The target was HPr from the bacterium Vallitalea, the small phosphocarrier protein of the sugar-uptake phosphotransferase system; the sequence shown may be one domain of it.

Target sequence: MLMKSFIIRAETGLHARPATLFINKSKEFSSEIKVIKNKKEADGKKFLQVLSLGVLKDDLIYLKINGNDEKEAMSALEKLIINNFAV

The site combined strand residues (L2 to I7, I36, L60, Y62), one face of a helix (K71, E72, S75, E78, I81, I82, N83) and nearby loop residues (M1, R9, N38, K39, N84). It was greasy in the middle, around M3, I36, Y62 and I82, with lysines and acids at its rim. The binder was an antibody Fv, with residues numbered sequentially along each chain.

Starting VH and VL: VH: QVQLQQPGAELVQPGTSVRLSCKASGYNFNDLAIHWVKQRPGQGLEWIGEIFPLFDFVNYNEKFKTKATLTVDKSSSTAYMQLSSLTSEDSAVYYCTRYIHVVQMKSYWGQGTLVTVSA VL: DIQMTQSPASLSASVGETVTITCRASGNIGGTLAWYQQKQGKSPQLLVYNADNLADGVPSRFSGSESGTQYSLKINSLQPEDFGSYYCQHDYSYPYTFGSGTKLELK

Structure prediction before any mutation:
């Protein structure tokens, strides 16, 4: 199991296109992916749950990833966040 | 503004234990992991482990799993590392650092505690 | 465990020279590599995160790069304040590991 924290820098936070890109990337992996803001947890593969976190620009989140491909999943999502969801 | 305060030095005897403190200020202590790093004189850096105060969750480097115990006191915004069964190999500077993956725009490290295990 | 092989172990250079320090990861780390500077008697300070992003306040004469499992820190036009030790670290998987360090001494 891996856990890392990230600051979301996208202007819309984790909504709209960034949220869609995040969900689609998360679905490429078999690992369980959880997005956490404060103590509220969302399934990183479920669009509505991620939106319900209300992640805005400059908010802190945690990613908690557990599974056989957890390293690859974390790395891919980290790159997506660093590149500010530019694909 | 963000500070991690560590005592400058600890002189301890072999076979005993010591608890090192890392008092955080200038941010919400529960928001971010605290990592601990060892540096022996003239040698490189070793990652000991991390603790996530919000989750009371700890990851250890296996090398240190029986040597070090990481805890937090949320009410005082203080992280602790206990080192047990001290030997001369434990004489080192120990740093705490606040760690944010990806957007670590600024480095926030304690000044380190020099632990000396007297012969 | 992923090991970071750092070279050179020490390096002497003059002010104004350009130097390059390298780290090779023993496996794929997906670019999740940081560079730290440590001046004598001080705590480490972040220079570069995620292979090629400069931390706040770091002069543009520093740059990081990635090629496969090899990572480089380049310092253009060395200044007297650049003297010290440099470490790479990955945070791809547990345990996080540091390179062995490079001591940069100014002539």
């Amino acid at each position: 199991m891996l856990m890392k924290s990230f600051i979301i820098r996208a202007e819309t936070g984790l909504h709209a296109r960034p949220a869609t890109l995040f969900i689609n990337k998360s679905k490429e992996f078999s690992s369980e992916i959880k997005v956490i803001k404060n103590k509220k947890e969302a399934d990183g593969k479920k669009f509505l749950q991620v939106l319900s976190l209300g992640v805005l620009k400059d908010d802190l989140i945690y990613l908690k990833i557990n599974g056989n491909d957890e390293k690859e999943a974390m790395s891919a999502l980290e790159k997506l966040i660093i590149n500010n969801f530019a694909v | 503004q963000v500070q991690l305060q560590q005592p400058g030095a600890e002189l301890v005897q072999p076979g005993t234990s010591v608890r090192l403190s890392c008092k955080a200020s200038g941010y919400n202590f529960n928001d971010l992991a605290i990592h601990w790093v060892k540096q022996r004189p003239g040698q490189g850096l070793e990652w000991i482990g991390e603790i996530f105060p919000l989750f009371d969750f700890v990851n250890y480097n296996e090398k240190f799993k029986t040597k070090a115990t990481l805890t937090v006191d949320k009410s005082s915004s203080t992280a602790y590392m206990q080192l047990s069964s001290l030997t001369s190999e434990d004489s080192a500077v120990y740093y705490c650092t606040r760690y944010i993956h990806v957007v670590q725009m600024k480095s926030y490290w304690g000044q380190g505690t020099l632990v000396t295990v007297s012969a | 465990d992923i090991q970071m092989t750092q070279s050179p172990a020490s390096l002497s250079a003059s002010v104004g020279e350009t130097v390059t320090i390298t780290c090779r990861a023993s496996g794929n780390i997906g670019g999740t590599l940081a560079w730290y500077q440590q001046k004598q008697g001080k705590s480490p300070q972040l220079l570069v995160y995620n292979a090629d992003n400069l931390a706040d306040g770091v002069p543009s004469r520093f740059s990081g790069s990635e090629s496969g499992t090899q990572y480089s820190l380049k310092i253009n036009s060395l200044q007297p304040e650049d003297f010290g030790s440099y470490y790479c670290q990955h945070d791809y998987s547990y345990p996080y590991t540091f390179g062995s360090g490079t001591k940069l001494e100014l002539k």

In this design the VH CDR2 phenylalanines F52, F55 and F57 covered M1, M3, I36 and Y62, VH CDR3 ran along the target's S5 to I7, and VL faced the helix. A structure prediction model produced both the structures and the binding outcomes given here; none of them was measured.

The first step evaluated D91Q in VL CDR3, and the resulting binder was predicted to be tighter than the parent sequence. D91 had held the target's K4 through a salt bridge and a backbone H-bond, but its negative charge also sat close to the target's E78. Q91 kept the backbone H-bond and gave up the salt bridge, while VH V103 lost its contact with R9. Relief from the repulsion by E78 probably outweighed the lost salt bridge. D91Q was carried forward.

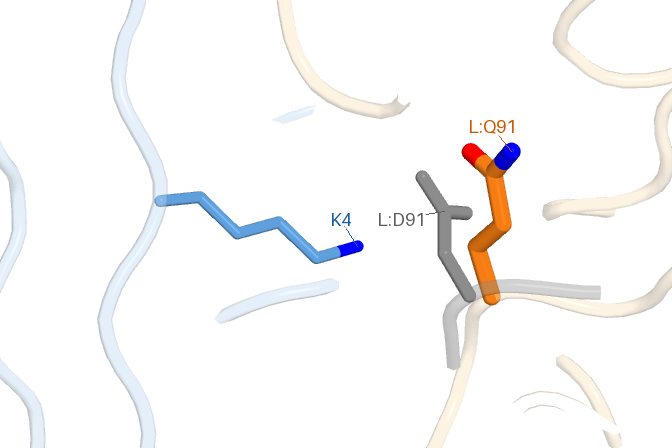
D91Q in VL CDR3, with the old side chain in gray, the new one in orange and the target's K4 in blue. The close-ups each come from a single predicted structure, whose polar contacts are dashed; the text follows the consensus of the predictions, so the two can differ.

Next came four replacements together, L32F and V103I in VH with Y92M and S93N in VL: in the binder, the set was predicted to weaken binding greatly. F32 still met the target's L60, M92 still met K71 and S75, and N93 still met K71. I103 even gained contact with I82, where V103 had only grazed I7. The contacts therefore don't explain the drop, and no single replacement can be blamed. The parent sequence was kept.

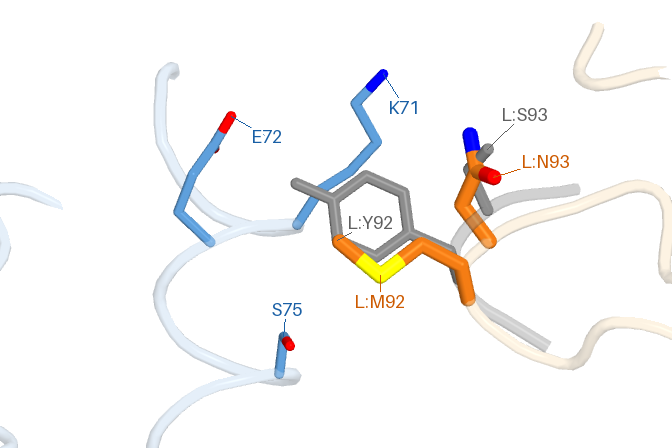
Y92M and S93N in VL CDR3, near the target's K71, E72 and S75.

The following step was F52L in VH CDR2. In silico, the variant's affinity declined sharply relative to the parent sequence. F52 had rested against the target's M3 and Y62, and L52 touched the same two residues; the only listed loss was at VL N50, which let go of I82. Since the partners were unchanged, the likely reason is that leucine lacks the aromatic ring that F52 set against Y62 and M3. F52 stayed.

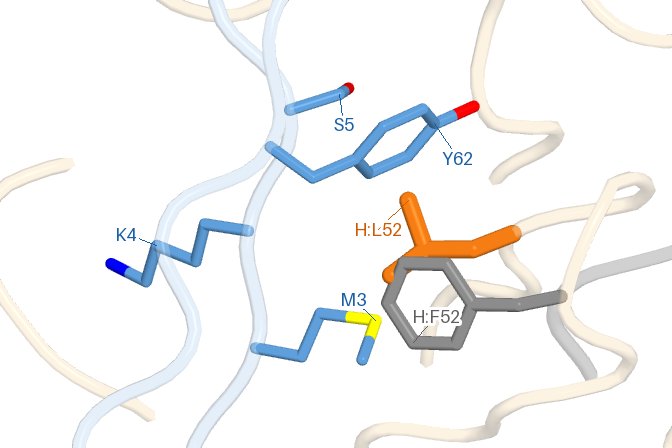
F52L in VH CDR2, near the target's M3, K4, S5 and Y62.

T32Q in VL CDR1 was then tried, and it was expected to weaken binding. T32 had only brushed the target's K4, S75 and E78. The longer Q32 formed a side-chain H-bond to K4 and met S75 and E78 more fully, and the backbone of VL G30 gained an H-bond to K79. In exchange, VH F57 lost M3 and VL Y92 lost S75. The larger side chain may have cost more in its neighbors' contacts than it earned itself. T32 was retained.

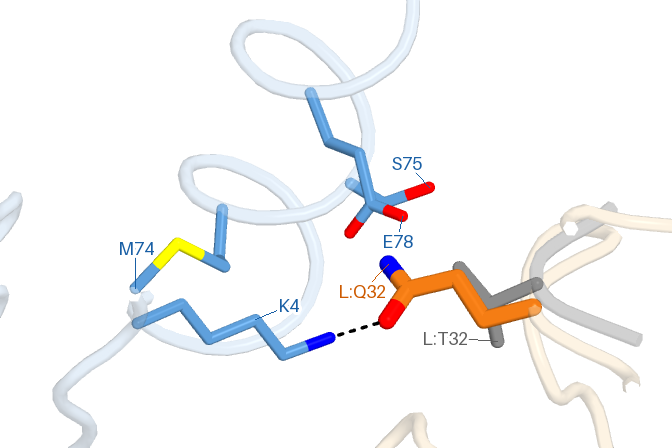
T32Q in VL CDR1, near the target's K4, M74, S75 and E78.

The next pair was H101Y in VH CDR3 and S93V in VL CDR3, for which the model expected binding to fall. H101 had touched only K4 of the target. Y101 reached K4, F6 and E78, with backbone H-bonds to S5 and I7, while V93 kept the contact with K71 that S93 had made. VH V103 also regained R9, and the backbone of VL G30 bonded to K79. More contact came with weaker predicted binding, which the contacts leave unexplained. Neither replacement was adopted.

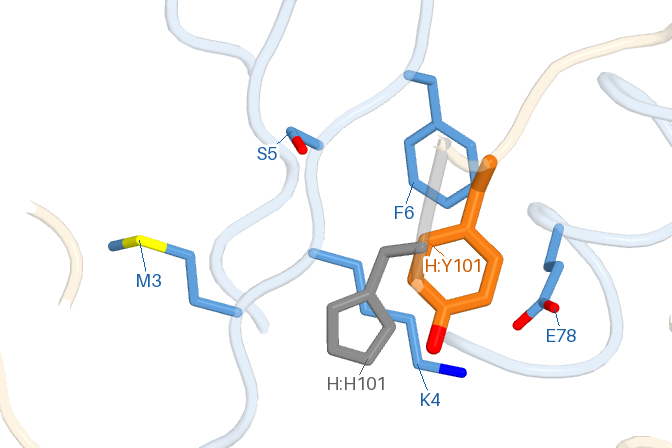
H101Y in VH CDR3, near the target's M3, K4, S5, F6 and E78.

Two VL replacements followed, N53Y in CDR2 and S93G in CDR3. Under them, predicted affinity for the target went up. N53 had only skimmed I82, whereas Y53 lay against it and added a side-chain H-bond to N83. G93 kept just a light touch on L2 and K71, and the side chain of Y94 gained an H-bond to the backbone of M3. A tyrosine can serve both a greasy and a polar neighbor, which may have helped, but the two replacements weren't separated. Both entered the parent sequence.

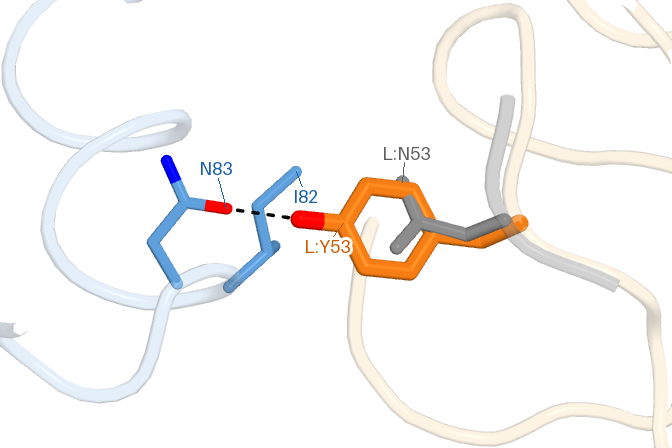
N53Y in VL CDR2, near the target's I82 and N83.

The next step evaluated F52L and F55W in VH CDR2 together with G30Y and Y53D in VL, and the resulting binder was predicted to be far looser than the parent sequence. Before the change, F52 and F55 covered M3 and Y62, F55 also reached I36, G30 grazed S75, and Y53 held I82 and N83. Afterwards the model could not place any of the four new residues dependably, so there were no contacts to interpret. F52L had already cost a lot alone; the shares of the other three are unknown. All four were dropped.

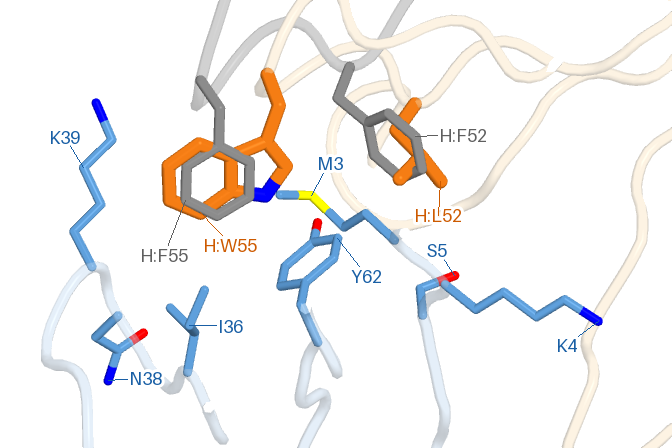
F55W and F52L in VH CDR2, near the target's M3, K4, S5, I36, N38, K39 and Y62.

Then F55V, F57L and N59P in VH CDR2 were combined with Y53F in VL CDR2: in the binder, they were predicted to weaken binding. V55 kept M3 but lost I36 and Y62, as might be expected of a much smaller side chain. L57 still covered M1 and M3. P59 lost the slight touch N59 had made on M1, and F53 kept I82 but not the H-bond to N83. The result belongs to the set as a whole, and the parent sequence didn't change.

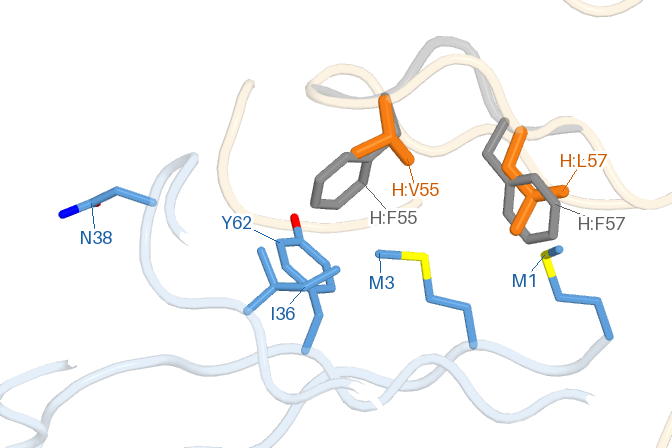
F55V and F57L in VH CDR2, near the target's M1, M3, I36, N38 and Y62.

Another set of four joined F57L, I100V and H101Y in VH with Y53M in VL. In silico, this variant's affinity improved over the parent sequence. L57 again covered M1 and M3, V100 touched S5 and F6 as well as I7, and Y101 met K4, F6 and E78 with backbone H-bonds to S5 and I7. M53 gave up most of what Y53 had held, but VL Y49 now reached I82, VL Y92 reached E72, and VH V103 reached N84. The broader contact along the strand may have made up for the loss at position 53, though no replacement was isolated. All four were carried forward.

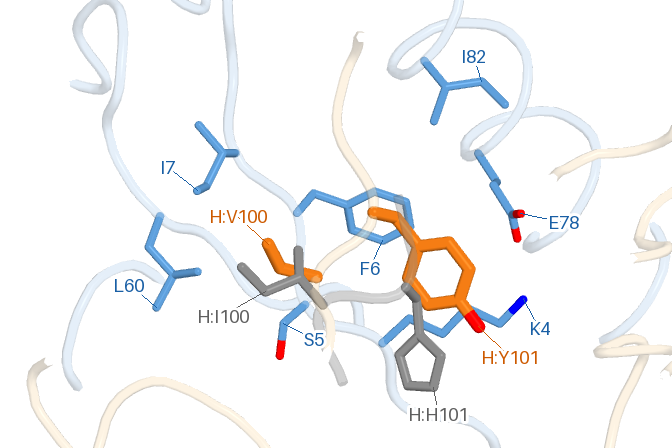
H101Y and I100V in VH CDR3, near the target's K4, S5, F6, I7, L60, E78 and I82.

The next set, F55Y and V100I in VH with Y92Q and Y96Q in VL, was expected to weaken binding severely. F55 had covered M3, I36 and Y62, V100 had lined S5 to I7, Y92 had met K71, E72 and S75, and Y96 had lightly touched M3 and K4. None of the new residues could be placed reliably, so the contacts neither explain the failure nor assign it to one replacement. The parent sequence stood.

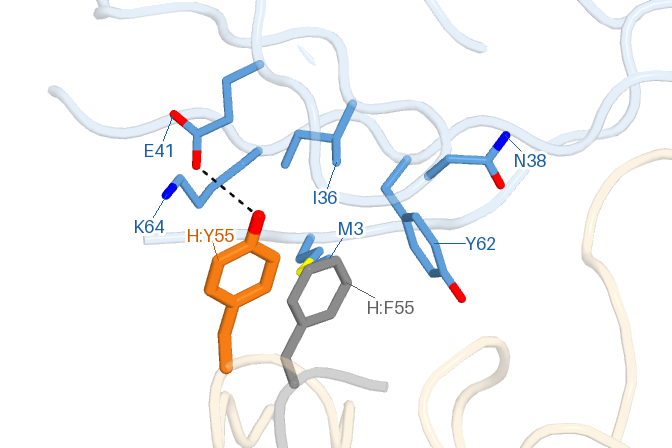
F55Y in VH CDR2, near the target's M3, I36, N38, E41, Y62 and K64.

L57V in VH CDR2 was tested alone, and for it the model expected binding to hold. L57 had covered M1 and M3, while the shorter V57 made no lasting contact with the target. VH F52 picked up K4 at the same time. The contacts of L57 seem to have been worth little by themselves, or else F52 made up for them. With no gain, L57 stayed.

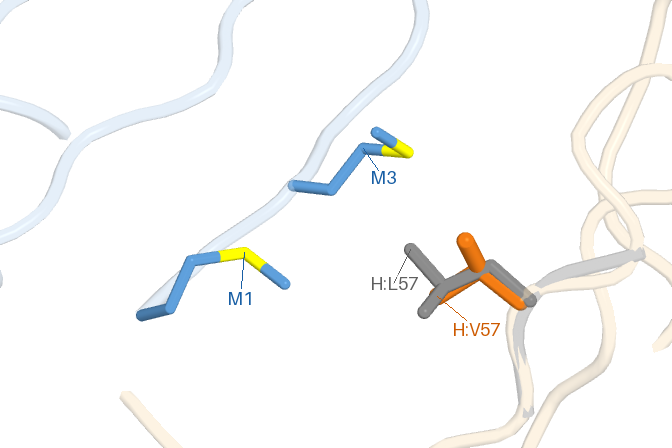
L57V in VH CDR2, near the target's M1 and M3.

The next step combined L54I, V102T and V103T in VH with T32Q in VL. Under these replacements, predicted affinity for the target held steady. I54 kept K39 and Y62 but lost N38. T102 still touched I7 and added side-chain H-bonds to the backbone of I7 and to R9, T103 kept R9, I82 and N84, and Q32 gained an H-bond to S75. VL Y92 lost E72. Threonine is close to valine in size, which may be why it was tolerated, although opposing effects could also have canceled. The parent sequence was unchanged.

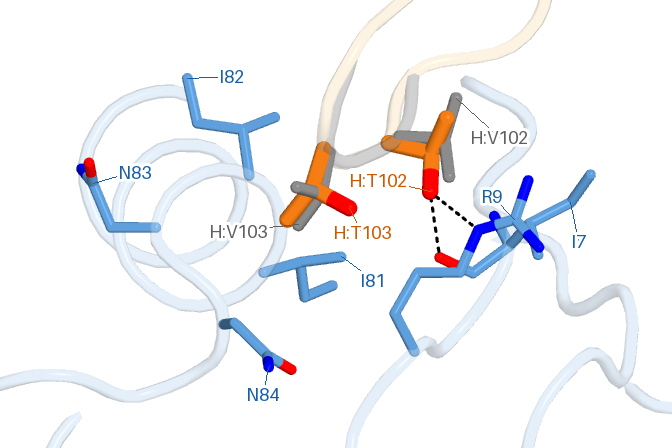
V103T and V102T in VH CDR3, near the target's R9, I7, I81, I82, N83 and N84.

Y94W in VL CDR3 was evaluated next, and the resulting binder was predicted to be as tight as the parent sequence. Y94 had rested on L2, with a side-chain H-bond to the backbone of M3. W94 only skimmed M1 and L2 and lost that H-bond, and VH L54 lost N38. The H-bond therefore appears to have added little to predicted binding. Y94 was kept.

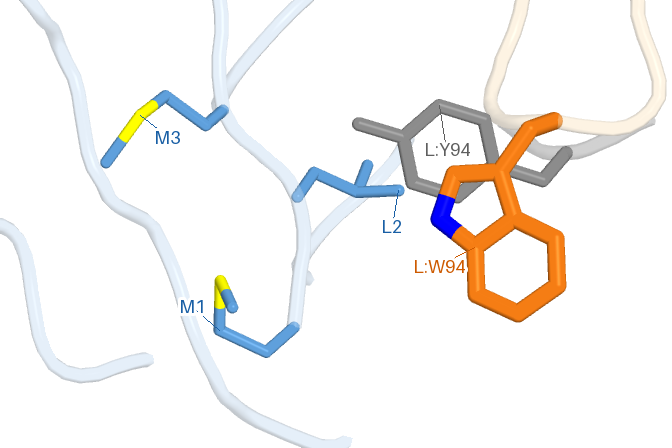
Y94W in VL CDR3, near the target's M1, L2 and M3.

The step after that was F55N in VH CDR2: in the binder, this single replacement was predicted to weaken binding greatly. F55 had covered M3, I36 and Y62, and N55 kept only a faint touch on M3. VH L32 gained L60, while VH L54 lost N38. A small polar side chain probably can't cover the greasy surface that the phenylalanine had filled. F55 remained.

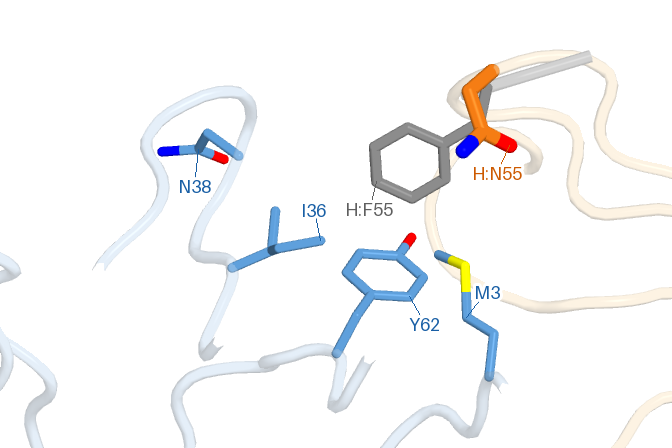
F55N in VH CDR2, near the target's M3, I36, N38 and Y62.

Two VH replacements came next, F52L and Y101N. In silico, the variant's affinity declined relative to the parent sequence. L52 again touched the same M3 and Y62 as F52. N101 kept only F6, losing K4, E78 and the backbone H-bonds to S5 and I7, and VL N50 lost its H-bond to E78. VH L32 gained L60. The smaller N101 plausibly reached less of the target, but F52L had been costly alone, so the loss can't be divided between them. Neither was taken up.

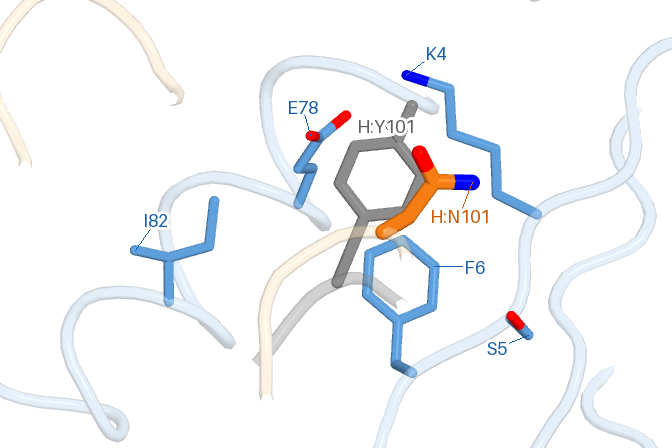
Y101N in VH CDR3, near the target's K4, S5, F6, E78 and I82.

Y96F in VL CDR3 was expected to leave binding as it was. Y96 had lightly touched M3 and K4, and F96 kept only the touch on K4; VH L54 also lost N38. Removing the hydroxyl made no predicted difference, so it was probably not doing important work here. Y96 stayed in the parent sequence.

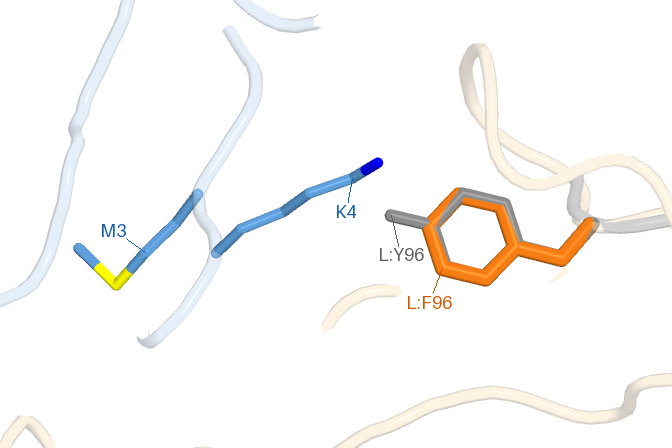
Y96F in VL CDR3, near the target's M3 and K4.

G30V in VL CDR1 was then paired with Y94W in VL CDR3, and for this pair the model expected binding to fall steeply. V30 gained a backbone H-bond to K79 where G30 had only grazed S75, and W94 again skimmed M1 and L2. Farther away, VH V100 lost S5 and F6, and VH L54 lost N38. Y94W alone had made no difference, so the drop points to G30V, or to the two together. A side chain where glycine has none may have disturbed the fit. Both were rejected.

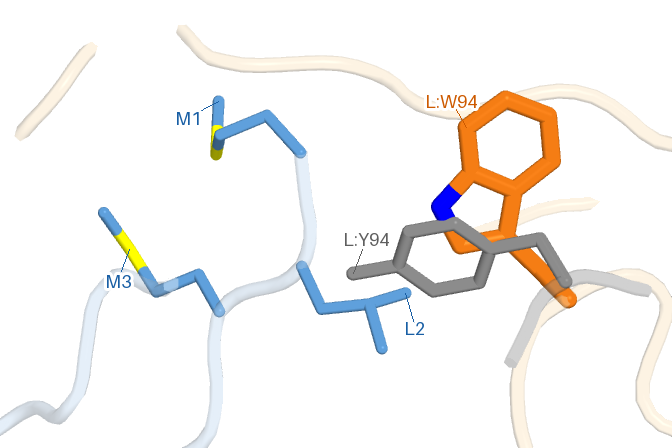
Y94W in VL CDR3, near the target's M1, L2 and M3.

The overall best was therefore the parent sequence set by the step that brought in F57L, I100V, H101Y and Y53M. Relative to the start it carries F57L, I100V and H101Y in VH and N53M, D91Q and S93G in VL, and it is predicted to bind far more tightly than the starting design.

Final VH and VL: VH: QVQLQQPGAELVQPGTSVRLSCKASGYNFNDLAIHWVKQRPGQGLEWIGEIFPLFDLVNYNEKFKTKATLTVDKSSSTAYMQLSSLTSEDSAVYYCTRYVYVVQMKSYWGQGTLVTVSA VL: DIQMTQSPASLSASVGETVTITCRASGNIGGTLAWYQQKQGKSPQLLVYNADMLADGVPSRFSGSESGTQYSLKINSLQPEDFGSYYCQHQYGYPYTFGSGTKLELK

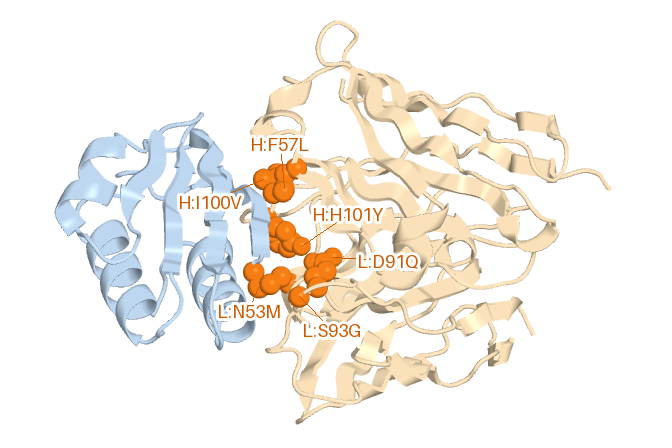
The whole final complex, with the target in pale blue, the binder in pale orange and the side chains that differ from the start as orange spheres.

What this target wants, as far as the predictions go, is an aromatic anchor from VH CDR2 over M3, I36 and Y62. They favor phenylalanine at both 52 and 55. Leucine at 52 was costly alone, as was asparagine at 55; tryptophan, valine and tyrosine at 55 appeared only in sets that weakened binding. Position 57 is more forgiving, and leucine or valine serves there.

Along the strand from K4 to I7, the predictions favor valine at VH 100 and tyrosine at VH 101, with some doubt: both arrived in a set that improved binding, but H101Y had also been in a pair that weakened it. Threonine at VH 102 and 103 looks acceptable.

On the VL side, the clearest lesson is to keep negative charge away from E78: a neutral glutamine at 91 keeps the backbone H-bond to K4 without the repulsion. Glycine is the safer choice at 30. At 53, tyrosine and methionine both came in improving sets, while aspartate and phenylalanine came in weakening ones, so the preference there is unsettled. Glycine at 93 has only shared support. Positions 94 and 96 tolerate a change from one aromatic residue to another, which makes them poor places to look for large gains.

Above all, the predictions advise against trading the aromatic rings at VH 52 and 55 for smaller or polar side chains, and against judging a replacement by its number of contacts alone, since added contacts sometimes came with weaker predicted binding.